Target, integration host factor subunit alpha (bacterial; possibly one domain of the protein): MTRIKEDIIRDVMTKITLDRKYAKALVEAILTIIKDSLRSGEEVMISGFGHFKVRHKKPRMGRNPKTKVAYEISERVVVTFYPSKVFRKDLNV

Starting design, a nanobody (VHH) of 118 residues: QVKLEESGGGLVQAGGSLRLSCAASGRTSSIFFVGWFRQTPGKERELVAAILIGSGLTHYADSVKGRFTISRDNAKSTVYLQMNSLKPEDTAVYYCAALSSVGLSYYWGPGTQVTVSS

Co-folded model of the target and the binder:
């Protein structure tokens, strides 16, 4: 079973007694902050949880071998999550 | 780094009003959430009111809805809690807390005492 964003929002609502509109806005703000940081190429480290690493595959120029016309092969971004030491201990109880 | 300081607490009679201030210093532009919490001895801190800085969306505990108002100034370095129609059960130490977008770190102020006499 896969938990989705709505399940996280519901848990936030109950754990800290927030109305749904606010809980959703808070969860989405946190996710947006993480995404914006990763988009800029910054690692995101959340103490006790883990860190997100970013690797950028730089744009490069390709060429159609028949027409000799150059074209850009776009940048790619890869994100990897590494759980913290505390989190890994919790997972391996 | 962010530092928070509360002010505006004190003694007030039931039915009265107080305005709490939470002044932030340091890297305040990273703050995206500010909340007011209160605590009585022997109990856990409870959320009273909160604001999301970007959207301005607010939240209030049921026990204070309609009586308390959270707001911020245009510079966004100070957040206020206007407390009207105060009741003895509002007596507590009031803390402001902030979340920073840098590392999703949280910060607390040292607290300010509010005492409502009957």
């Amino acid at each position: 079973m896969t938990r989705i964003k709505e399940d996280i929002i519901r848990d936030v609502m109950t754990k800290i007694t927030l109305d749904r509109k606010y809980a959703k806005a808070l969860v989405e703000a946190i996710l947006t902050i993480i995404k914006d940081s990763l988009r800029s190429g910054e690692e995101v480290m959340i103490s006790g949880f883990g860190h997100f690493k970013v690797r950028h595959k730089k744009p490069r120029m390709g060429r159609n071998p028949k027409t000799k016309v150059a074209y850009e092969i776009s940048e790619r971004v890869v994100v990897t999550f590494y759980p913290s030491k505390v989190f890994r201990k919790d997972l391996n109880v | 780094q962010v530092k928070l300081e509360e002010s505006g607490g004190g003694l007030v009679q039931a039915g009265g009003s107080l305005r709490l201030s939470c002044a932030a210093s340091g890297r305040t532009s990273s703050i995206f959430f500010v909340g007011w919490f209160r605590q009585t001895p022997g109990k856990e801190r409870e959320l009273v009111a909160a604001i999301l800085i970007g959207s301005g969306l607010t939240h209030y505990a049921d026990s204070v809805k309609g009586r308390f108002t959270i707001s911020r100034d245009n510079a966004k370095s100070t957040v206020y809690l206007q407390m009207n129609s105060l009741k003895p059960e509002d007596t507590a130490v009031y803390y402001c807390a902030a979340l920073s977008s840098v590392g999703l770190s949280y910060y607390w102020g040292p607290g300010t005492q509010v005492t409502v006499s009957s």

Integration host factor is a bacterial protein that binds DNA and bends it sharply. Residues of both chains are numbered sequentially along the sequences shown, so the nanobody numbers do not follow an antibody scheme. Structures and outcomes alike were computed: they reflect how good each interface was predicted to be, and no experiment stands behind them.

The site on the target was largely oily. Its helices supplied I16, K21, Y22, A25, L26, I30, I33 and I34, its strands V44, M45 and I46, and its loops L18, D19 and S47. In the starting model, CDR2 of the nanobody gathered around target Y22: A50, L52, L57 and H59 all lay against it, and the backbone of I51 hydrogen-bonded to it. L52 also reached A25 and L26, L57 reached K21, and H59 touched L18 and hydrogen-bonded to D19. From CDR1, F33 rested on Y22 and F32 on I30 and I33. From CDR3, S101 met I33, and L104 sat among I30, I34 and I46.

In what follows, each mutant was compared with the working design, meaning the best design up to that point.

## Mutant 1: F33W

The first swap exchanged one aromatic residue for a larger one in CDR1. F33 had lain against target Y22. Predicted affinity held steady, and the working design kept F33. In the model, W33 hydrogen-bonded to Y22, while the close packing of the old ring was no longer seen. One contact probably made up for the other.

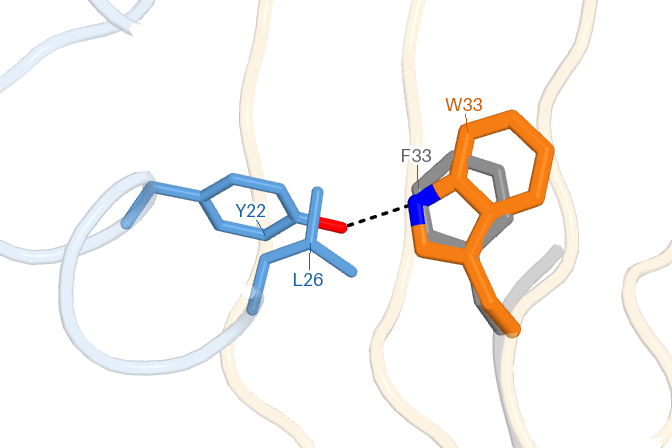
Close-up of F33W, with the old side chain in gray, the new one in orange and target residues Y22 and L26 in blue. These views use one predicted model apiece and draw its polar contacts as dashes; the text goes by what most predictions agree on, which may be fewer bonds.

## Mutant 2: L52P

L52, in CDR2, had filled a patch formed by Y22, A25 and L26 of the target. This swap put proline there. Predicted affinity fell steeply, so L52 stayed. The modelling gave no reliable placement for the mutant, and its contacts cannot be read. Proline is smaller than leucine and stiffens the backbone, and either property may have been unwelcome here.

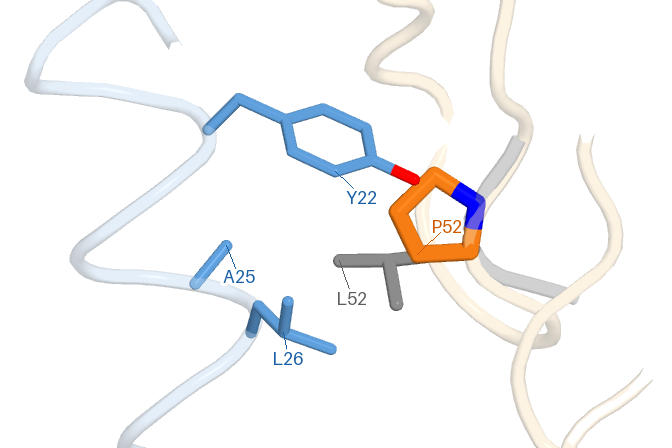
Close-up of L52P, with the variant laid onto the earlier design's pose and target residues Y22, A25 and L26 drawn.

## Mutant 3: A50L

A50 is also in CDR2, where its small side chain touched target Y22. The swap to leucine kept the position oily but made the side chain much longer. Predicted affinity dropped by a large margin, and A50 was retained. No dependable pose emerged for L50. A likely reason is that the longer side chain reached too far for the space beside Y22.

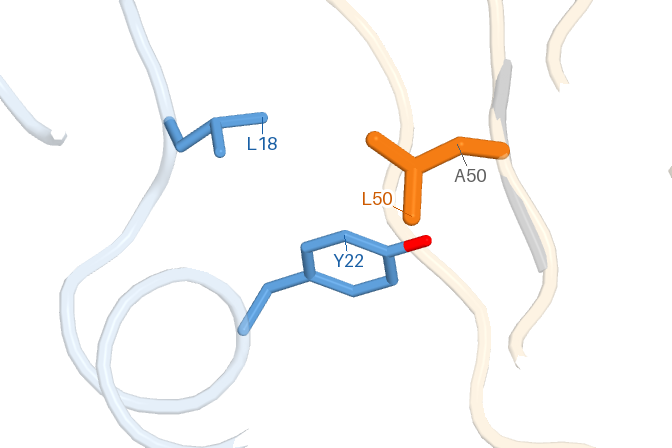
Close-up of A50L, with the variant laid onto the earlier design's pose and target residues L18 and Y22 drawn.

## Mutant 4: L52I

This mutant returned to L52, the residue set against Y22, A25 and L26, and replaced it with isoleucine. The two side chains have the same atoms and are similarly oily, but isoleucine branches closer to the backbone. The result was a large fall in predicted affinity, and the working design was unchanged. Again the model offered no pose worth interpreting. Since size and oiliness hardly differ, the shape of the side chain is the likelier cause.

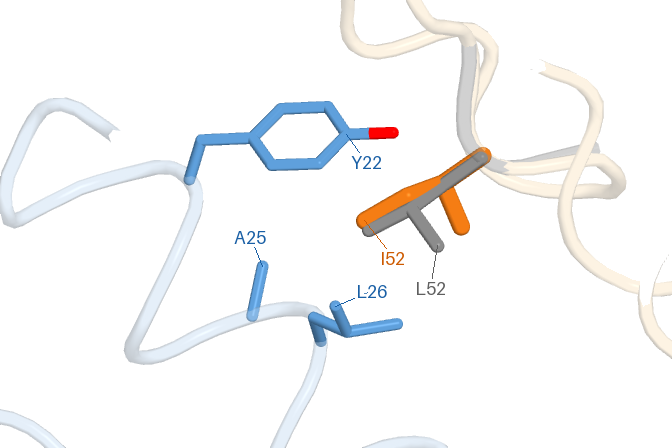
Close-up of L52I, with the variant laid onto the earlier design's pose and target residues Y22, A25 and L26 drawn.

## Mutant 5: L57Y

L57, toward the end of CDR2, had covered parts of K21 and Y22 on the target. The swap brought in tyrosine, which is bulkier, aromatic and carries a hydroxyl group. Predicted affinity fell far below that of the working design, which kept L57. The position of Y57 against the target could not be modelled with confidence. The extra bulk may not have fitted, though with no clear pose this is only a guess.

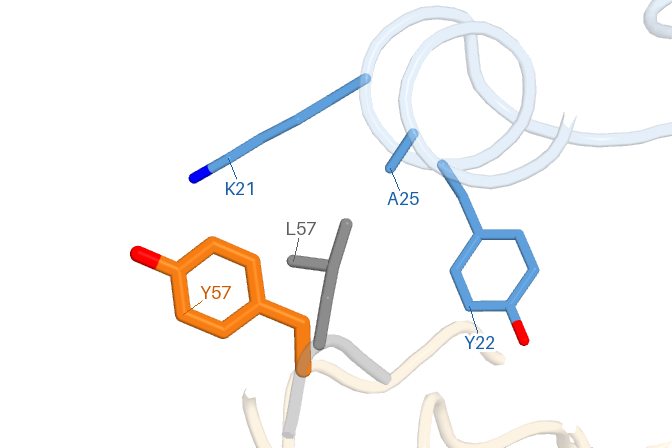
Close-up of L57Y, with the variant laid onto the earlier design's pose and target residues K21, Y22 and A25 drawn.

## Mutant 6: A50F

Position 50 was changed again, this time from alanine to phenylalanine. As before, A50 had made a small contact with target Y22. An aromatic ring could in principle stack on a tyrosine, but it also needs much more room. Predicted affinity went down heavily, and A50 remained. The mutant had no trustworthy pose. As with leucine, the side chain probably extended too far for the space available.

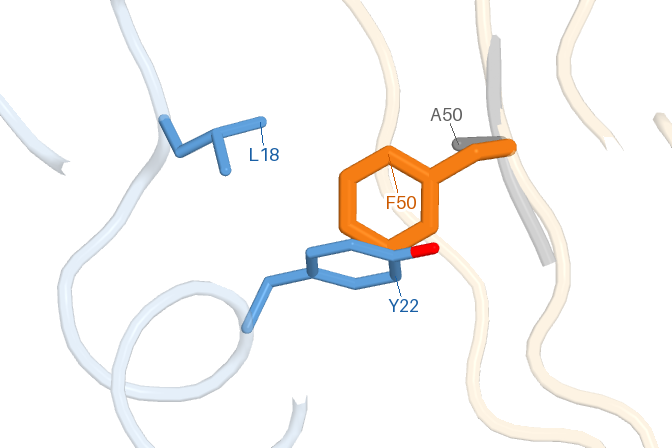
Close-up of A50F, with the variant laid onto the earlier design's pose and target residues L18 and Y22 drawn.

## Mutant 7: G103Y

G103, in CDR3, has no side chain beyond a hydrogen, and it had only grazed target residues M45 and I46. The swap introduced tyrosine, a large aromatic residue with a polar end. Predicted affinity rose, and Y103 was carried forward in the working design. The modelled contact was still slight, now with M45 alone, so the contacts do not account for the gain. Glycine is the most flexible residue, and a steadier loop is one possible explanation.

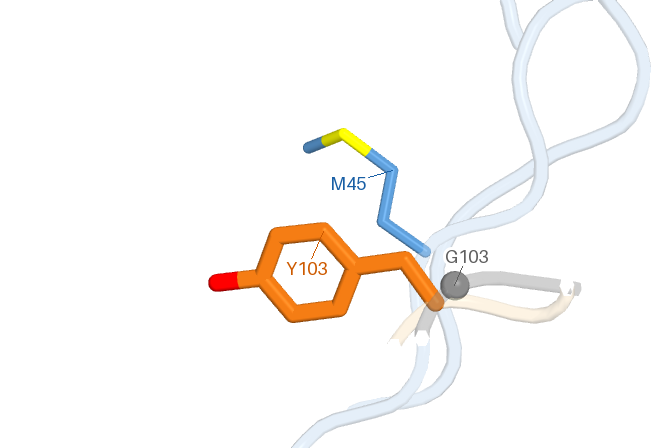
Close-up of G103Y, with target residue M45 drawn.

## Mutant 8: F33I and I51M

Two swaps were made together. F33 of CDR1, which lay against target Y22, became isoleucine, and I51 of CDR2, which came only lightly near the same tyrosine, became methionine. Predicted affinity fell a long way, and neither swap was kept. No reliable pose was found for the pair. Losing the aromatic ring at 33 may have weakened the hold on Y22, but the two swaps were not tested apart, so the blame cannot be assigned.

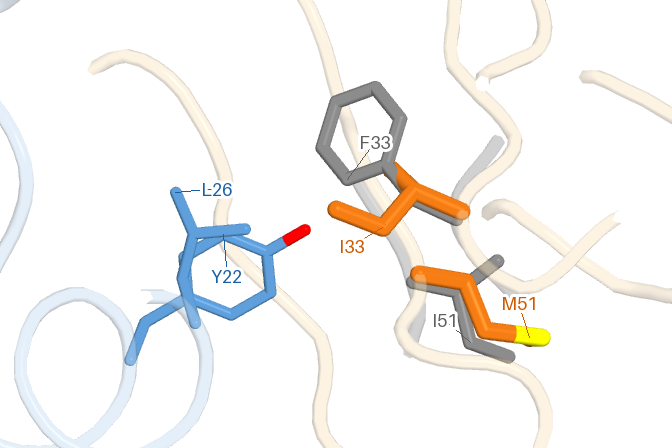
Close-up of F33I and I51M, with target residues Y22 and L26 drawn.

## Mutant 9: F33Q and L104F

This double mutant changed F33, still resting on target Y22, to glutamine, and L104 of CDR3 to phenylalanine. In the working design L104 was packed among I33, I34 and I46 of the target. Predicted affinity rose, and both swaps entered the working design.

Q33 kept its contact with Y22 and added a hydrogen bond to it. F104 spread over I30, I33, I34, V44 and I46, a wider area than leucine had covered. Nearby, Y103 now sat firmly on M45, and its backbone hydrogen-bonded to the backbone of S47, while S101 lost its contact with I33. The larger ring at 104 plausibly suited this oily pocket, but the gain belongs to the pair and cannot be divided between them.

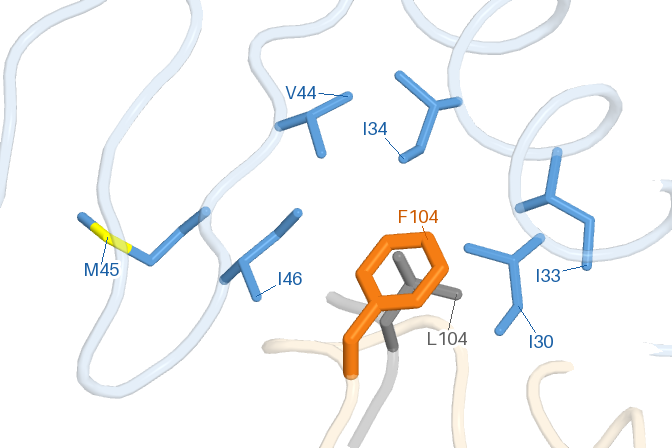
Close-up of L104F, with target residues I30, I33, I34, V44, M45 and I46 drawn.

## Mutant 10: L52A

Here L52, against Y22, A25 and L26, was cut back to alanine. The side chain stayed oily but lost most of its length. Predicted affinity fell sharply, and L52 was kept. This time the contacts could be read: A52 still touched Y22 but no longer reached A25 or L26. The shorter side chain probably left part of the oily patch uncovered.

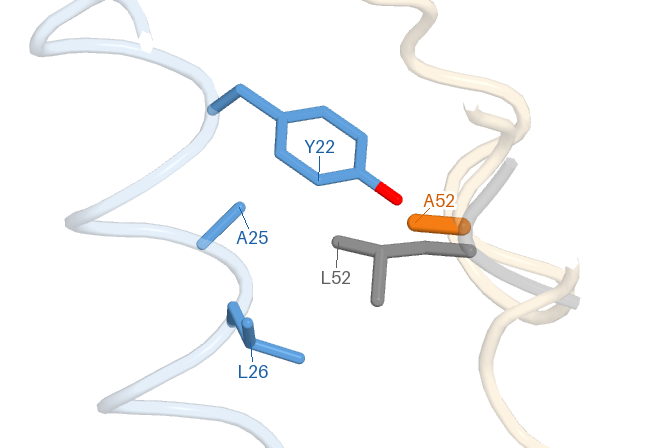
Close-up of L52A, with target residues Y22, A25 and L26 drawn.

## Mutant 11: F32M, L52V and Y103F

Three swaps came together, one in each CDR. F32, which sat on I30 and I33, became methionine. L52, on Y22, A25 and L26, became valine. Y103, which touched M45 and shared a backbone hydrogen bond with S47, became phenylalanine. Predicted affinity collapsed relative to the working design, and all three swaps were dropped. The mutant gave no dependable pose. Valine is shorter than leucine and may have covered less of its patch, but the separate effects cannot be told apart.

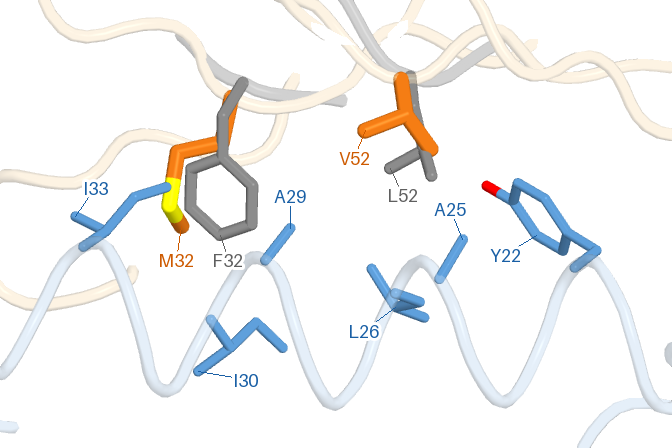
Close-up of L52V and F32M, with target residues Y22, A25, L26, A29, I30 and I33 drawn.

## Mutant 12: L52G and L99D

L52 was replaced by glycine, removing the side chain that had covered Y22, A25 and L26. In the same mutant, L99 of CDR3, which had only brushed against target L26, became aspartate. Predicted affinity was far lower, and the working design stayed as it was. No pose could be relied on. One swap removed oily surface and the other placed a negative charge near an oily residue. Either could have done harm, and the mutant does not separate them.

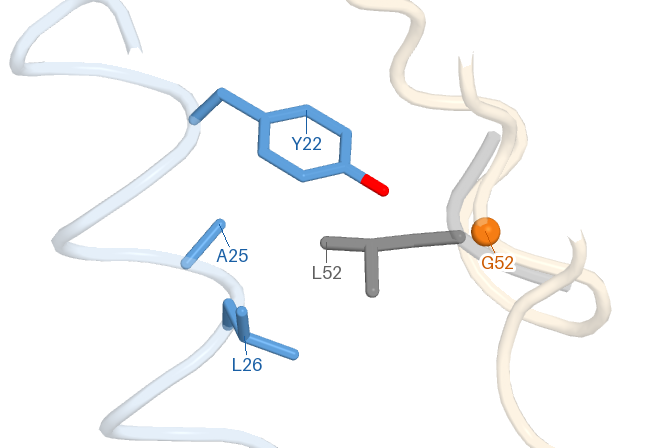
Close-up of L52G, with the variant laid onto the earlier design's pose and target residues Y22, A25 and L26 drawn.

## Mutant 13: A50I

A50, still in contact with target Y22, was changed to isoleucine, which is larger than alanine but shorter in reach than leucine or phenylalanine. Predicted affinity stayed about level, and A50 remained in the working design. I50 also rested on Y22, with no new partner. Its bulk lies close to the backbone, which may be why it could be accommodated. The rest of the design had also changed since the earlier swaps at this position, so the comparison is not exact.

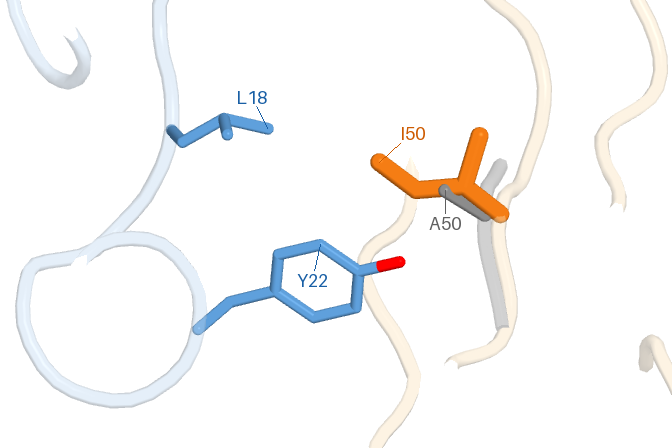
Close-up of A50I, with target residues L18 and Y22 drawn.

## Mutant 14: F32L

F32, in CDR1, had covered both I30 and I33 of the target. This swap replaced its ring with the smaller, non-aromatic side chain of leucine. Predicted affinity fell, and F32 was kept. L32 still met I33 but had lost I30. The smaller side chain probably could not span both isoleucines.

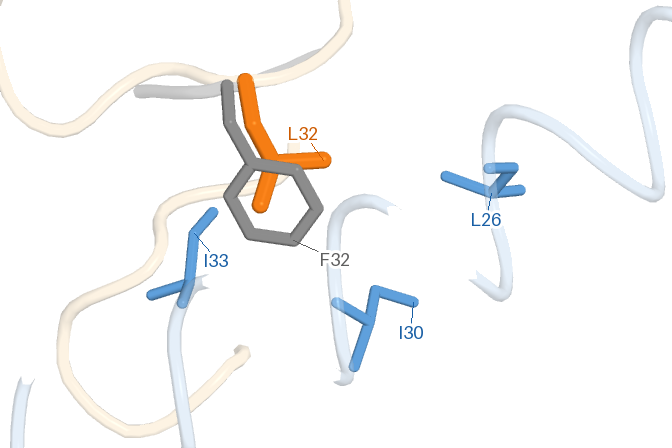
Close-up of F32L, with target residues L26, I30 and I33 drawn.

## Mutant 15: F104V

F104, by now part of the working design, touched I30, I33, I34, V44 and I46. The swap to valine left an oily but much smaller side chain. Predicted affinity fell drastically, and F104 stayed. The modelling found no reliable pose for V104. Valine probably had too little surface to fill a pocket lined by so many oily residues.

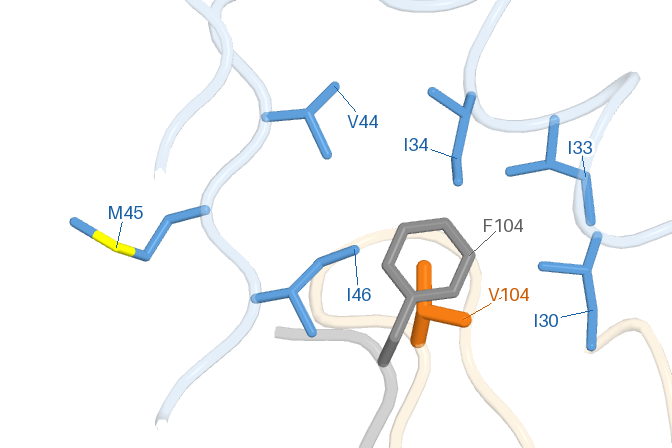
Close-up of F104V, with target residues I30, I33, I34, V44, M45 and I46 drawn.

## Mutant 16: A50P, H59N and Y106K

This mutant combined three swaps. A50, beside target Y22, became proline. H59 became asparagine; its side chain had touched L18 and Y22 and hydrogen-bonded to D19 and to the backbone of T17. Y106 of CDR3, which had no lasting contact with the target, became lysine. Predicted affinity rose, and all three were carried forward.

P50 still lay against Y22. N59 kept L18 and Y22, and its side chain now hydrogen-bonded to the backbone of D19, while the bond to T17 was gone. K106 remained without a steady contact. The contacts changed little and do not explain the gain, which cannot be credited to any one of the three.

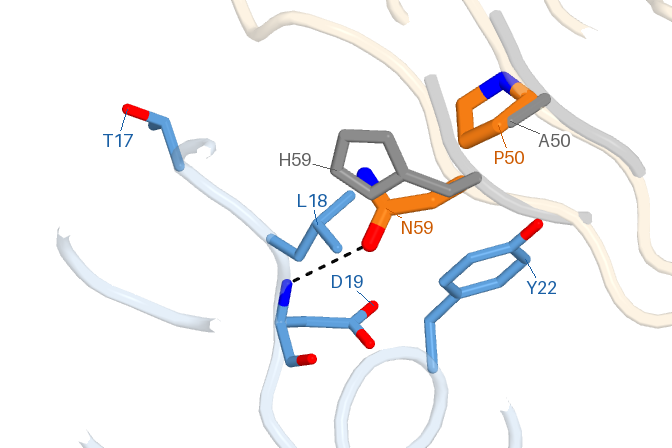
Close-up of H59N and A50P, with target residues T17, L18, D19 and Y22 drawn.

## Mutant 17: P50N and Y103F

P50, in contact with Y22, was changed to asparagine, and Y103, in contact with M45, to phenylalanine. The first swap made its position more polar, and the second removed only a hydroxyl group. Predicted affinity fell, and the working design kept P50 and Y103. Both new residues touched the same target residues as the old ones, so the contacts do not show the cause, nor which swap was responsible.

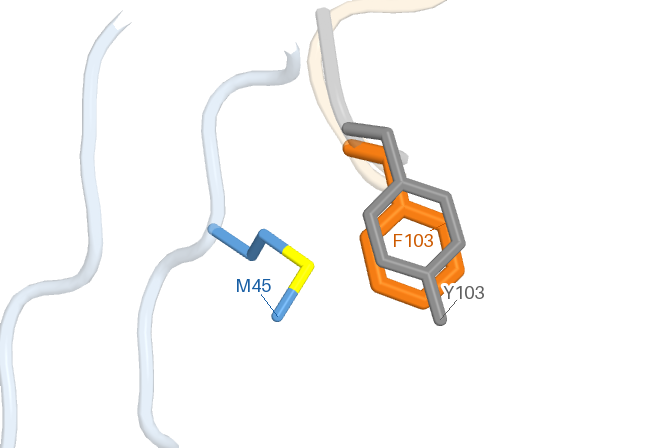
Close-up of Y103F, with target residue M45 drawn.

## Mutant 18: Q33V

Q33 had both hydrogen-bonded to target Y22 and lain against it. The swap to valine removed the polar group and shortened the side chain. Predicted affinity went down, and Q33 was retained. V33 made only faint contact with Y22 and L26. Because this swap was made alone, it suggests that glutamine was useful in this design, probably through its hydrogen bond and its reach.

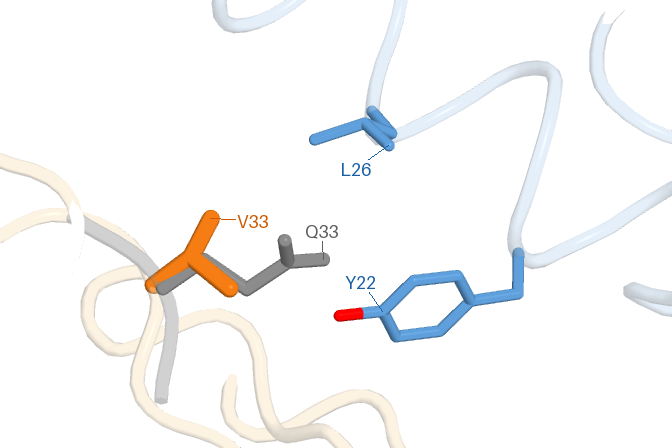
Close-up of Q33V, with target residues Y22 and L26 drawn.

## Mutant 19: F32Y and N59I

F32, set on I30 and I33, became tyrosine, which adds a hydroxyl group to the ring. N59, which touched L18 and Y22 and hydrogen-bonded to the backbone of D19, became isoleucine. Predicted affinity fell by a wide margin, and neither swap was kept. The mutant had no dependable pose. Isoleucine cannot make a side-chain hydrogen bond to D19, and the hydroxyl of Y32 may have sat poorly among isoleucines. The two effects were not separated.

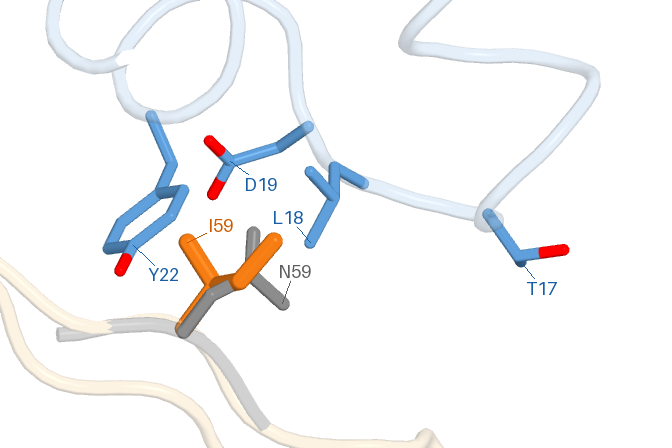
Close-up of N59I, with the variant laid onto the earlier design's pose and target residues T17, L18, D19 and Y22 drawn.

## The best design

The best design was the one reached with A50P, H59N and Y106K, which also carried F33Q, G103Y and L104F: QVKLEESGGGLVQAGGSLRLSCAASGRTSSIFQVGWFRQTPGKERELVAPILIGSGLTNYADSVKGRFTISRDNAKSTVYLQMNSLKPEDTAVYYCAALSSVYFSKYWGPGTQVTVSS

Its predicted affinity was far above that of the starting design, and its modelled interface was held with moderate confidence. Whether it binds in reality is unknown.

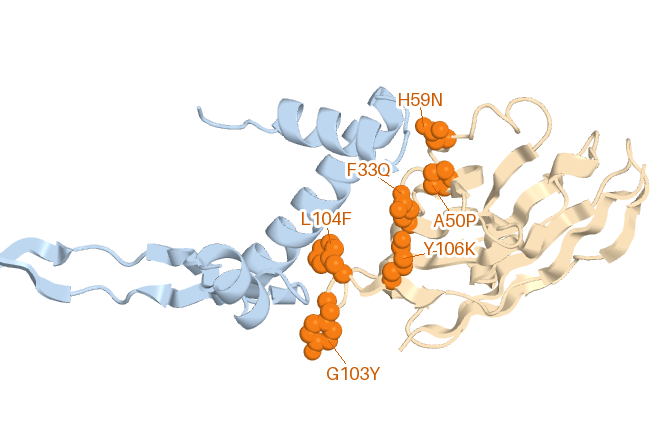
The whole final complex, with the target in pale blue, the nanobody in pale orange, and the side chains that differ from the start as orange spheres.

## What this target wants from a binder

The predictions favored a binder that covers the oily helix surface closely and places a few polar groups around Y22 and D19. Position 52 of the nanobody was the least forgiving. Leucine there reached Y22, A25 and L26, and every replacement fared far worse. Proline, isoleucine and alanine did so alone, valine and glycine only alongside other swaps. The predictions therefore favor keeping leucine itself, not just any oily residue.

Positions 32 and 104 called for large aromatic side chains against the isoleucines. At 32, phenylalanine covered I30 and I33; leucine alone was worse, and methionine and tyrosine failed only in combinations. At 104, phenylalanine lay among I30, I33, I34 and I46. It arrived together with F33Q, so its own share of that gain is unproven, but cutting it back to valine was strongly unfavorable.

Around Y22, position 33 favored a side chain that can both touch the tyrosine and hydrogen-bond to it. Glutamine did this, and valine in its place was worse. Position 50 accepted compact residues: alanine and isoleucine were about equal, and proline came with a gain shared by two other swaps. Leucine and phenylalanine, tested in an earlier design, were poor there. At 57, leucine beside K21 and Y22 was preferred to tyrosine, the only alternative tried.

Toward D19, position 59 seemed to suit a polar side chain able to hydrogen-bond. Histidine and asparagine both did so, while isoleucine failed in a double mutant. At 103, tyrosine was better than glycine and came to rest on M45. Phenylalanine appeared there only in losing combinations, so the value of the hydroxyl is unsettled.

The predictions advise against shortening or reshaping L52, shrinking the aromatic residues at 32 and 104, and placing long side chains at 50. A negative charge near L26 is also a doubtful choice, though it was tried only together with the loss of L52.